# Side-Chain Substitutions in a Nanobody Against a CdiI Domain Protein

The target was a CdiI immunity protein domain-containing protein from *Amycolatopsis*.

Target sequence: MTEFERYLRRAAEYHDDHPDQREGQAAFNQLKRERPDLAAEIRGTDLDPFDDSERLPAFLDHLATRMTRTVHLHPGKATA

Starting nanobody (numbered sequentially, not by an antibody scheme): EVQLVESGGGLVQAGGSLRLSCVASGITSSIKYMAWYRQPPGNERDWVATIFGKAVFYADSVKGRFTVSRDNAKNTLYLQMNSLEPEDTATYYCWDIRRQIWGQGTLVTVSS

Predicted structure:
């Protein structure tokens, strides 16, 4: 799986744990936790979904192009 | 006992349309975070589209032609595929983002 796919899982988990946050807010906060460099680049730009969840599709599409390295689903165990 | 079952694949002529379904069973009441992938014959699995809560986004190769929708009452995710091209020929998989599970796949063949 890619870094982006792992990010999406963690963002989904984060959002479920924080149901009071908007989708864009949760997605941005999760990015800040795991890729503060990318969060800093995006903050305050047209891609920043924090206060405008309508930006979420463009934000996620951008991350998909930036978070392309391969990561493992379970360290040490990949049986599929 | 979580399962995803894709259906709706088949043979279609170029320019045609198909609607794929992905039924989630044994999971829960929510399919909020899901994706579609496809694997062309002899190639790696490629990302097609993702639904994340209310947000939907697509690979560039399918934008404007494919649409994802969700029916929560039926625990079903849909992929509407229009203006199909031979390059869309693949086995299509749905993927549950939270649970990290794949369906078995449904084959779509687009003839010229």
């Amino acid at each position: 799986m890619t870094e982006f796919e792992r990010y999406l899982r963690r963002a989904a988990e984060y959002h479920d744990d924080h149901p009071d946050q908007r989708e864009g807010q949760a997605a941005f906060n999760q990015l800040k936790r795991e890729r503060p460099d990318l969060a800093a680049e995006i903050r305050g730009t047209d891609l920043d979904p924090f206060d405008d969840s309508e930006r979420l599709p463009a934000f996620l599409d951008h991350l998909a192009t930036r978070m392309t390295r391969t990561v493992h689903l379970h360290p040490g165990k990949a049986t599929a | 006992e979580v399962q995803l079952v894709e259906s709706g694949g088949g043979l279609v002529q170029a320019g045609g349309s198909l609607r794929l379904s992905c039924v989630a069973s044994g999971i829960t009441s929510s399919i909020k975070y899901m994706a579609w992938y496809r694997q062309p014959p002899g190639n790696e699995r490629d990302w097609v589209a993702t639904i994340f809560g209310k947000a939907v986004f697509y690979a560039d190769s399918v934008k404007g032609r494919f649409t994802v929708s969700r029916d929560n009452a039926k625990n079903t995710l849909y992929l509407q595929m229009n203006s199909l091209e031979p390059e869309d020929t693949a086995t299509y998989y749905c993927w549950d983002i939270r649970r990290q599970i794949w369906g078995q796949g449904t084959l779509v063949t687009v003839s010229s």

All structures and binding outcomes below came from computation, not experiment.

## Step 1

Phe52, in the binder's CDR2 loop, was changed to Lys. Its ring had rested against the target's helical residues Leu8, Ala11, Ala12 and Leu60. The substitution was predicted to weaken binding greatly. No reliable pose emerged, probably because this nonpolar patch could not accommodate a charge. The starting design was kept.

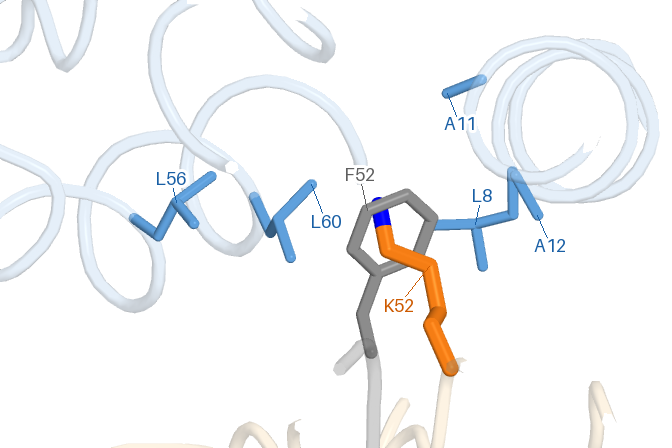
Phe52 to Lys, with the old side chain gray, the new one orange, and target residues, including Leu8, Ala12 and Leu60, blue. Dashes in these pictures mark polar contacts in a single prediction; the description keeps to bonds found in a majority of the models.

## Step 2

Tyr33 to Val in CDR1 was paired with Ala55 to Pro in CDR2. Tyr33 had touched target Ala12 and hydrogen-bonded to His15 and Asp16; Ala55 had met target Leu56 and Pro57. Grafting both onto the starting design sharply loosened its predicted grip. With no dependable pose, lost hydrogen bonds and a proline-distorted loop both remained possible causes.

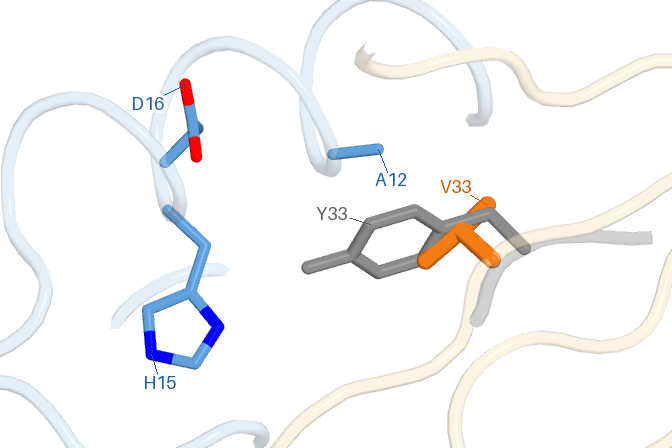
Tyr33 to Val beside target Ala12, His15 and Asp16.

## Step 3

Phe57 to Asn in CDR2 accompanied Arg98 to Trp in CDR3. Phe57 had covered target Phe4 and Leu60; Arg98 had lain along target Ala12 and Glu13, forming a salt bridge with Asp16. This variant was predicted to bind far worse. The binder shifted, both new residues only grazed the target, and other bonds to target Asp16 disappeared. Either substitution could have removed an anchor.

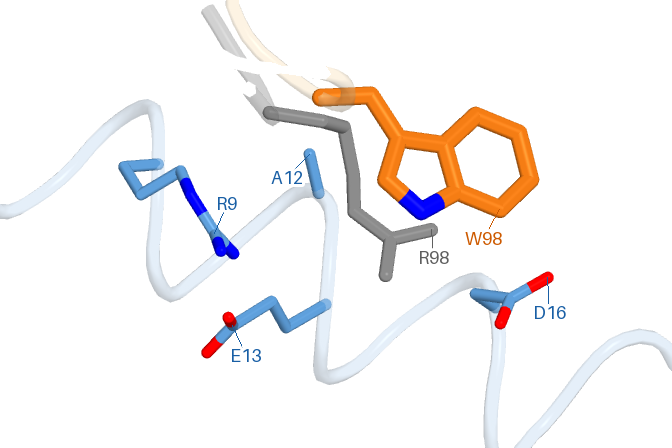
Arg98 to Trp with target Arg9, Ala12, Glu13 and Asp16.

## Step 4

Phe57 to Arg and Ile97 to Asp replaced side chains that had touched target Phe4 and Leu60, and Leu8 and Arg9, respectively. The computed verdict was far worse. The binder could not be placed reliably, plausibly because charges had replaced hydrophobic contacts in both CDR2 and CDR3.

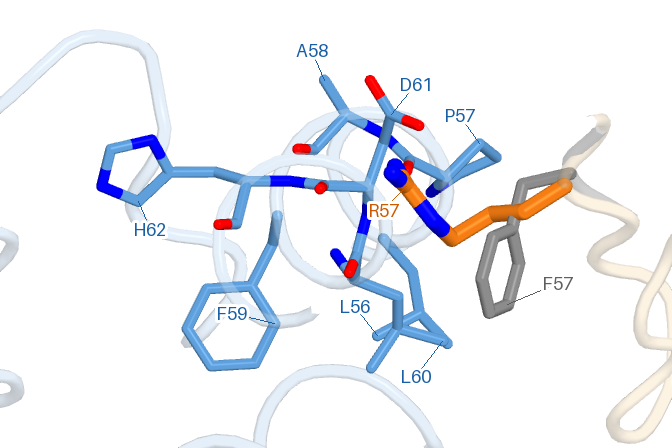
Phe57 to Arg, laid onto the earlier design's pose, near target Pro57, Leu60 and Asp61.

## Step 5

Val56 to Pro in CDR2 came with Gln100 to Glu in CDR3. Val56 had brushed target Pro57, and Gln100 had leaned on target Arg9. Together the substitutions strengthened predicted binding. Glu100 formed salt bridges with target Arg9 and Lys77, Pro56 stayed peripheral, and Tyr33 lost its packing against target Asp16. Charge pairing was a likely benefit, although neither substitution was tested alone. Both were carried forward.

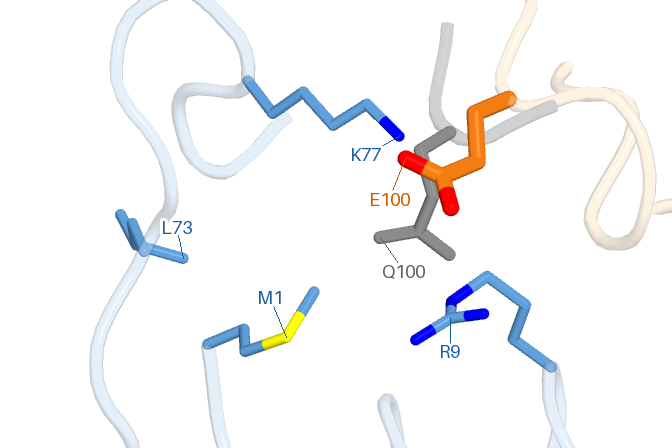
Gln100 to Glu near target Arg9 and Lys77.

## Step 6

Phe52 to Tyr altered the ring on the target's nonpolar patch, while Arg98 to Tyr replaced a salt-bridge partner of target Asp16. Adding both to the best design so far greatly loosened its modelled hold. Tyr52 hydrogen-bonded to the target backbone at Ala11 and Ala12, and Tyr98 to target Asp16, but binder Lys32 and Tyr33 lost their bonds to that aspartate. The new hydrogen bonds may not have repaid a lost charge or a buried hydroxyl.

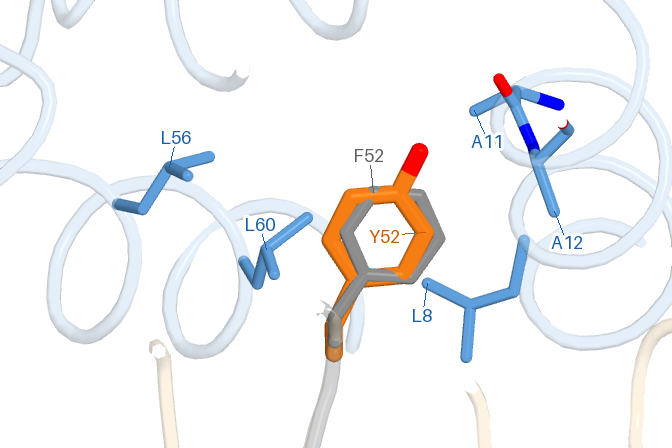
Phe52 to Tyr among target Leu8, Ala11, Ala12 and Leu60.

## Step 7

Binder Phe57, then touching target Phe4, Leu8 and Leu60, was changed to Leu. The variant was expected to bind about as well and was not adopted. Leucine still reached target Phe4 and Leu60, suggesting that an aromatic ring was unnecessary. Bonds from binder Lys32 and Tyr33 to target Asp16, and from framework Lys63 to target Asp61, vanished without evident cost.

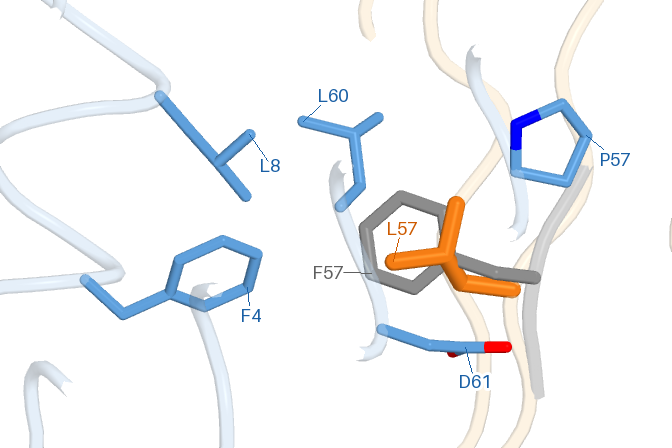
Phe57 to Leu with target Phe4, Leu8 and Leu60.

## Step 8

Phe57 to Tyr was combined with Tyr58 to Ser. Phe57 had contacted target Phe4, Leu8 and Leu60, whereas Tyr58 had scarcely reached target Asp61. The prediction came out far worse. Tyr57 kept target Phe4 and Leu60, and Ser58 remained marginal. These contacts explained little, though a hydroxyl near nonpolar residues may have been costly.

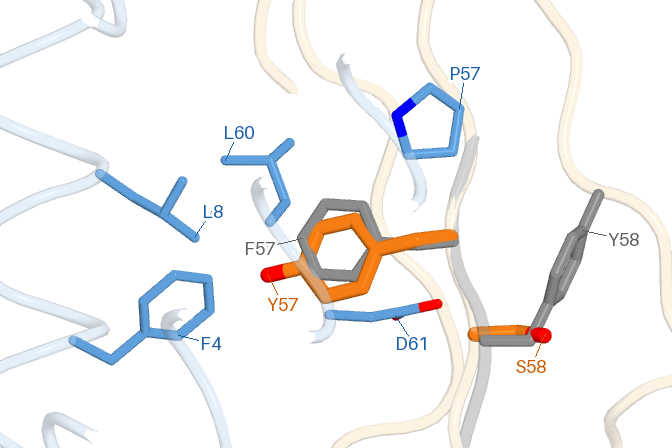
Phe57 to Tyr and Tyr58 to Ser near target Phe4, Leu60 and Asp61.

## Step 9

Ala55 to Gln, beside target Leu56 and Pro57, was paired with Arg98 to Tyr, opposite target Asp16. These substitutions were predicted to weaken binding severely. Gln55 kept alanine's contacts, but Tyr98 offered a hydrogen bond in place of a salt bridge, and binder Lys32 and Tyr33 lost their bonds to target Asp16. Lost charge or crowding at position 55 could have been responsible.

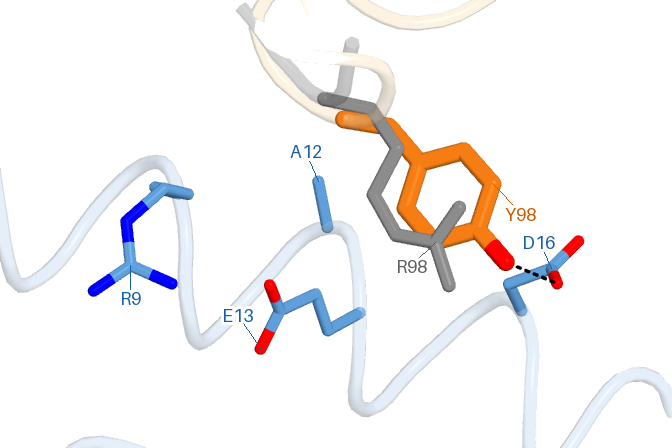
Arg98 to Tyr beside target Ala12, Glu13 and Asp16.

## Step 10

Ala55 to Glu replaced the methyl group lying against target Leu56 and Pro57. Grafting it onto the best design so far left a much looser predicted grip. Glu55 sat close to target Glu23, and neighboring contacts rearranged. Repulsion between the carboxylates was the likely cause, perhaps compounded by bulk.

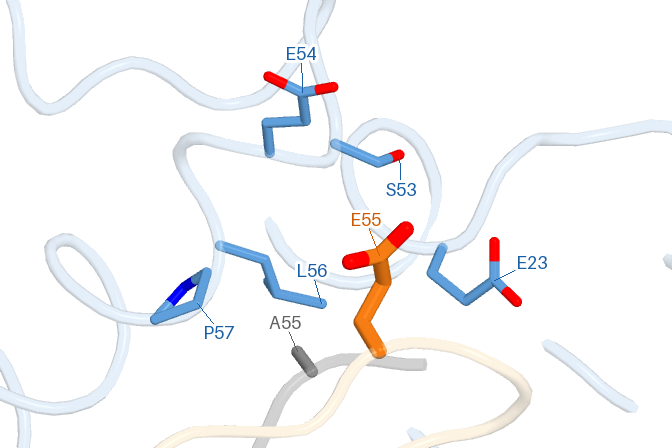
Ala55 to Glu with target Glu23, Leu56 and Pro57.

## Step 11

Phe52 to Lys, on the target's nonpolar patch, came with Glu100 to Thr, at the salt bridges to target Arg9 and Lys77. This variant was computed to bind far worse. No trustworthy pose was found; judging from step 1, the lysine alone may have been enough.

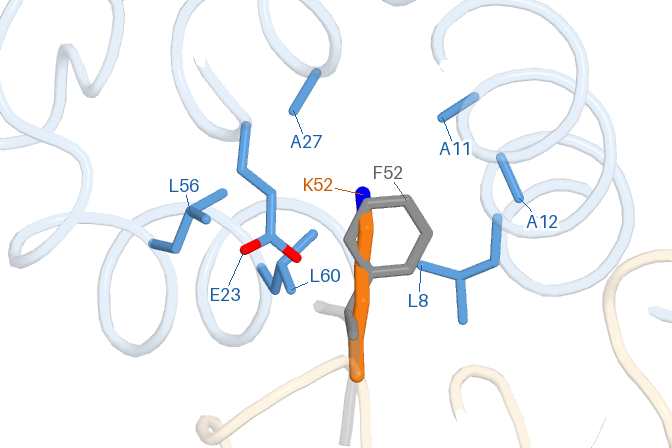
Phe52 to Lys among target Leu8, Ala12, Glu23 and Leu60.

## Step 12

Phe52 to Ile and Gly53 to Ser changed adjacent CDR2 residues, one covering the nonpolar patch and the other skimming target Glu23. The predicted result was far worse. Ser53 hydrogen-bonded to that glutamate, but binder Lys54 lost its backbone bond to it, and Ile52 reached only target Leu60. A branched side chain probably could not match the ring's coverage.

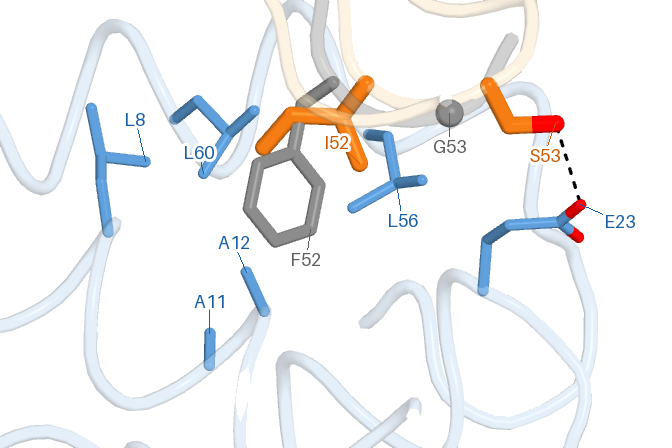
Phe52 to Ile and Gly53 to Ser near target Leu8, Ala12, Glu23 and Leu60.

## Step 13

Lys54 in CDR2 was changed to Ser. It had rested against target Glu23 and bonded to it through the backbone. The substitution strengthened predicted binding and was carried forward. Ser54 kept the backbone bond and added one from its side chain. A short hydroxyl group apparently suited this carboxylate better than a flexible lysine that had formed no salt bridge.

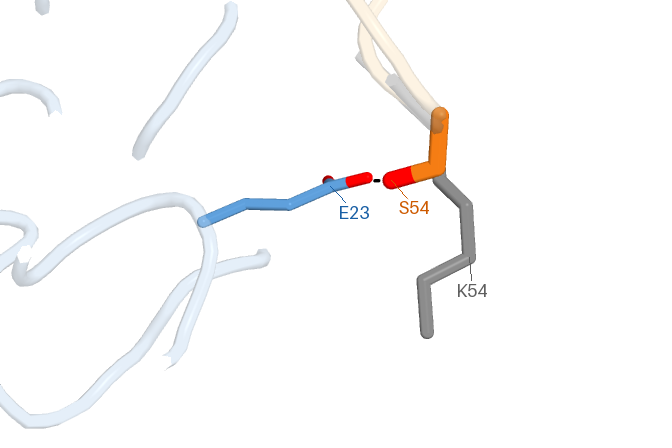
Lys54 to Ser beside target Glu23.

## Step 14

Pro56 to Thr accompanied Phe57 to Leu. Pro56 had only grazed target Pro57, while Phe57 had covered target Phe4, Leu8 and Leu60. Grafting the pair onto the best design so far improved its predicted grip, and both were kept. Leu57 met target Phe4, Leu60 and Asp61, Thr56 stayed peripheral, and binder Lys63 lost its salt bridge. The contacts did not explain the gain; leucine's neutrality in step 7 suggested a role for Thr56 or the combination.

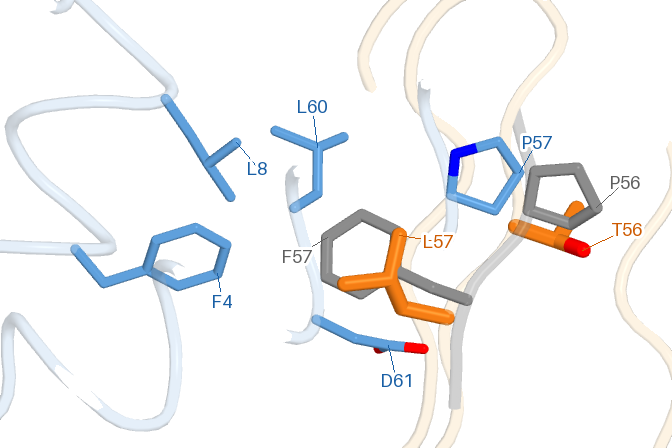
Phe57 to Leu and Pro56 to Thr near target Phe4, Pro57, Leu60 and Asp61.

## Step 15

Tyr33 to Asn was paired with Ser54 to Asn. Tyr33 had touched target Ala12 and bonded to His15; Ser54 had held target Glu23. The variant was predicted to bind about the same and was set aside. In a shifted pose, Asn33 made little contact and Asn54 bonded to the backbone of target Ser53. Binder Lys32 switched its salt bridge from target Asp16 to Glu23, possibly offsetting the losses.

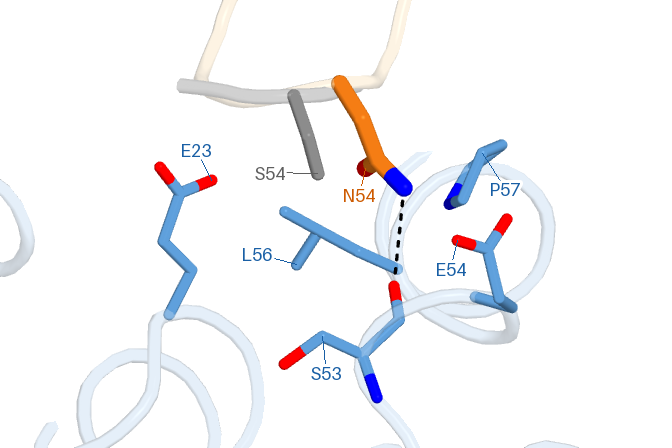
Ser54 to Asn with target Glu23 and Ser53.

## Step 16

Phe52 to Tyr and Arg98 to Tyr were applied to the updated design, where the old residues still met the nonpolar patch and target Asp16. The computed verdict was worse. Both tyrosines hydrogen-bonded as in step 6, but target Asp16 lost both salt bridges, and binder Leu57 left target Phe4. Again, neutral hydrogen bonds seemed insufficient compensation.

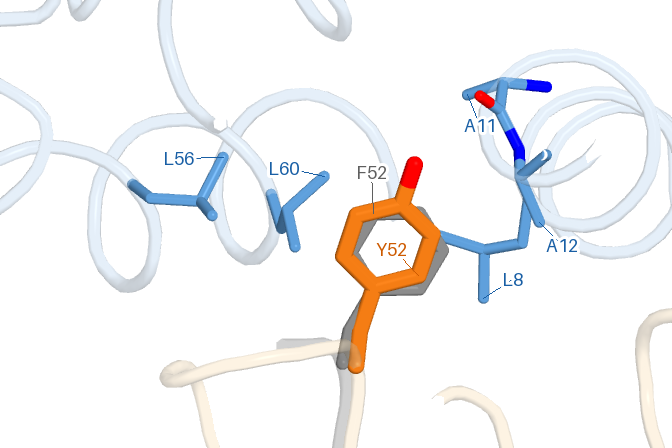
Phe52 to Tyr against target Leu8, Ala11, Ala12 and Leu60.

## Step 17

Tyr33 to Phe and Arg98 to Tyr replaced the partners of target His15 and Asp16, respectively. The substitutions were predicted to weaken binding greatly. Both rings still touched target Ala12, but neither made a polar bond, and binder Lys32 lost its salt bridge. Packing alone was apparently inadequate along this polar stretch.

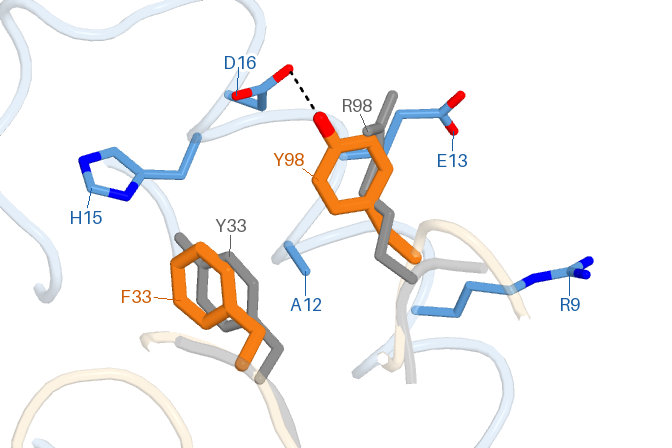
Arg98 to Tyr and Tyr33 to Phe near target Ala12, His15 and Asp16.

## Step 18

Tyr33 to Gly came with Gly53 to Gln. Tyr33 had engaged target Ala12 and His15, while Gly53 had hardly reached target Glu23. Introducing both sharply loosened the modelled grip. Gly33 made no lasting contact, although Gln53 bonded to target His15 and lay against Glu23. Because step 15 had tolerated losing the tyrosine, altered loop flexibility at either position was a plausible cause.

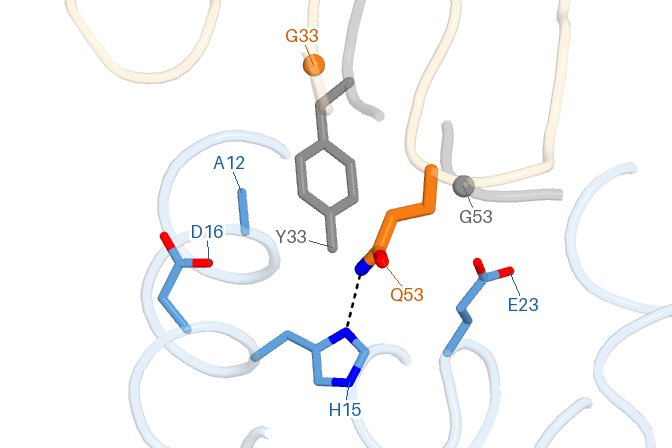
Gly53 to Gln and Tyr33 to Gly with target Ala12, His15 and Glu23.

## Step 19

Binder Leu57, in contact with target Phe4, Leu60 and Asp61, was changed to Tyr. This variant was expected to bind far worse. Tyr57 kept the first two contacts, and binder Lys63 even regained its salt bridge with target Asp61. Since both Phe and Leu had been acceptable here, the hydroxyl's polarity or extra length was the likely liability.

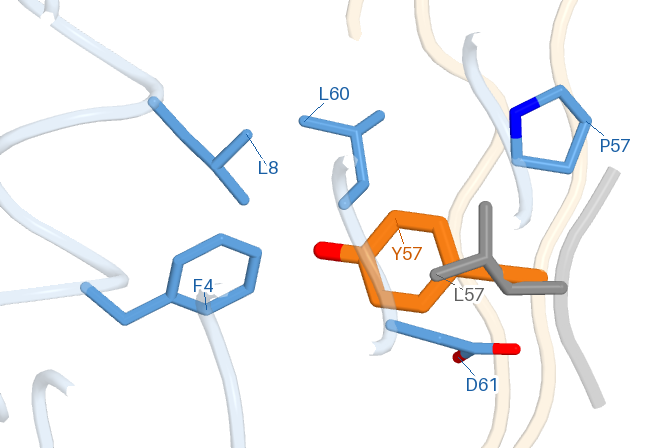
Leu57 to Tyr beside target Phe4, Leu60 and Asp61.

## The resulting design

The best design overall came from step 14 and was predicted to bind far better than the start, with a confidently modelled interface. Its net substitutions were Lys54 to Ser, Val56 to Thr, Phe57 to Leu and Gln100 to Glu.

Final sequence: EVQLVESGGGLVQAGGSLRLSCVASGITSSIKYMAWYRQPPGNERDWVATIFGSATLYADSVKGRFTVSRDNAKNTLYLQMNSLEPEDTATYYCWDIRREIWGQGTLVTVSS

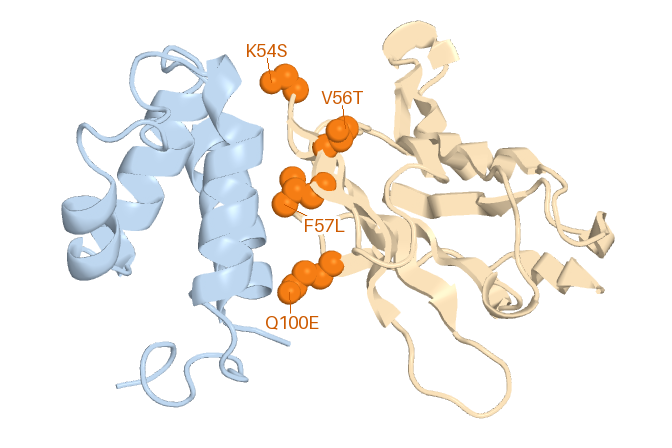
The final complex, with the target pale blue, the binder pale orange, and side chains differing from the start as orange spheres.

The predictions favored a hydrophobic center: binder Phe52 on target Leu8, Ala11, Ala12 and Leu60, with Leu or Phe at binder position 57 against target Phe4 and Leu60. Binder Ala55 and Ile97 supplied further nonpolar packing.

Around that center, they favored complementary polar partners: Ser54 for target Glu23, Arg98 for target Asp16 and Glu100 for target Arg9, although the last two positions were varied only in paired substitutions. Binder Tyr33 and framework Tyr37 hydrogen-bonded to target His15 and Glu5, respectively, while the salt bridge from binder Lys32 appeared dispensable.

Single substitutions argued against Lys at binder position 52, Glu at 55 and Tyr at 57. Every variant lacking Arg98 also had weaker predicted binding, so the models favored keeping that charge over exchanging it for an aromatic ring.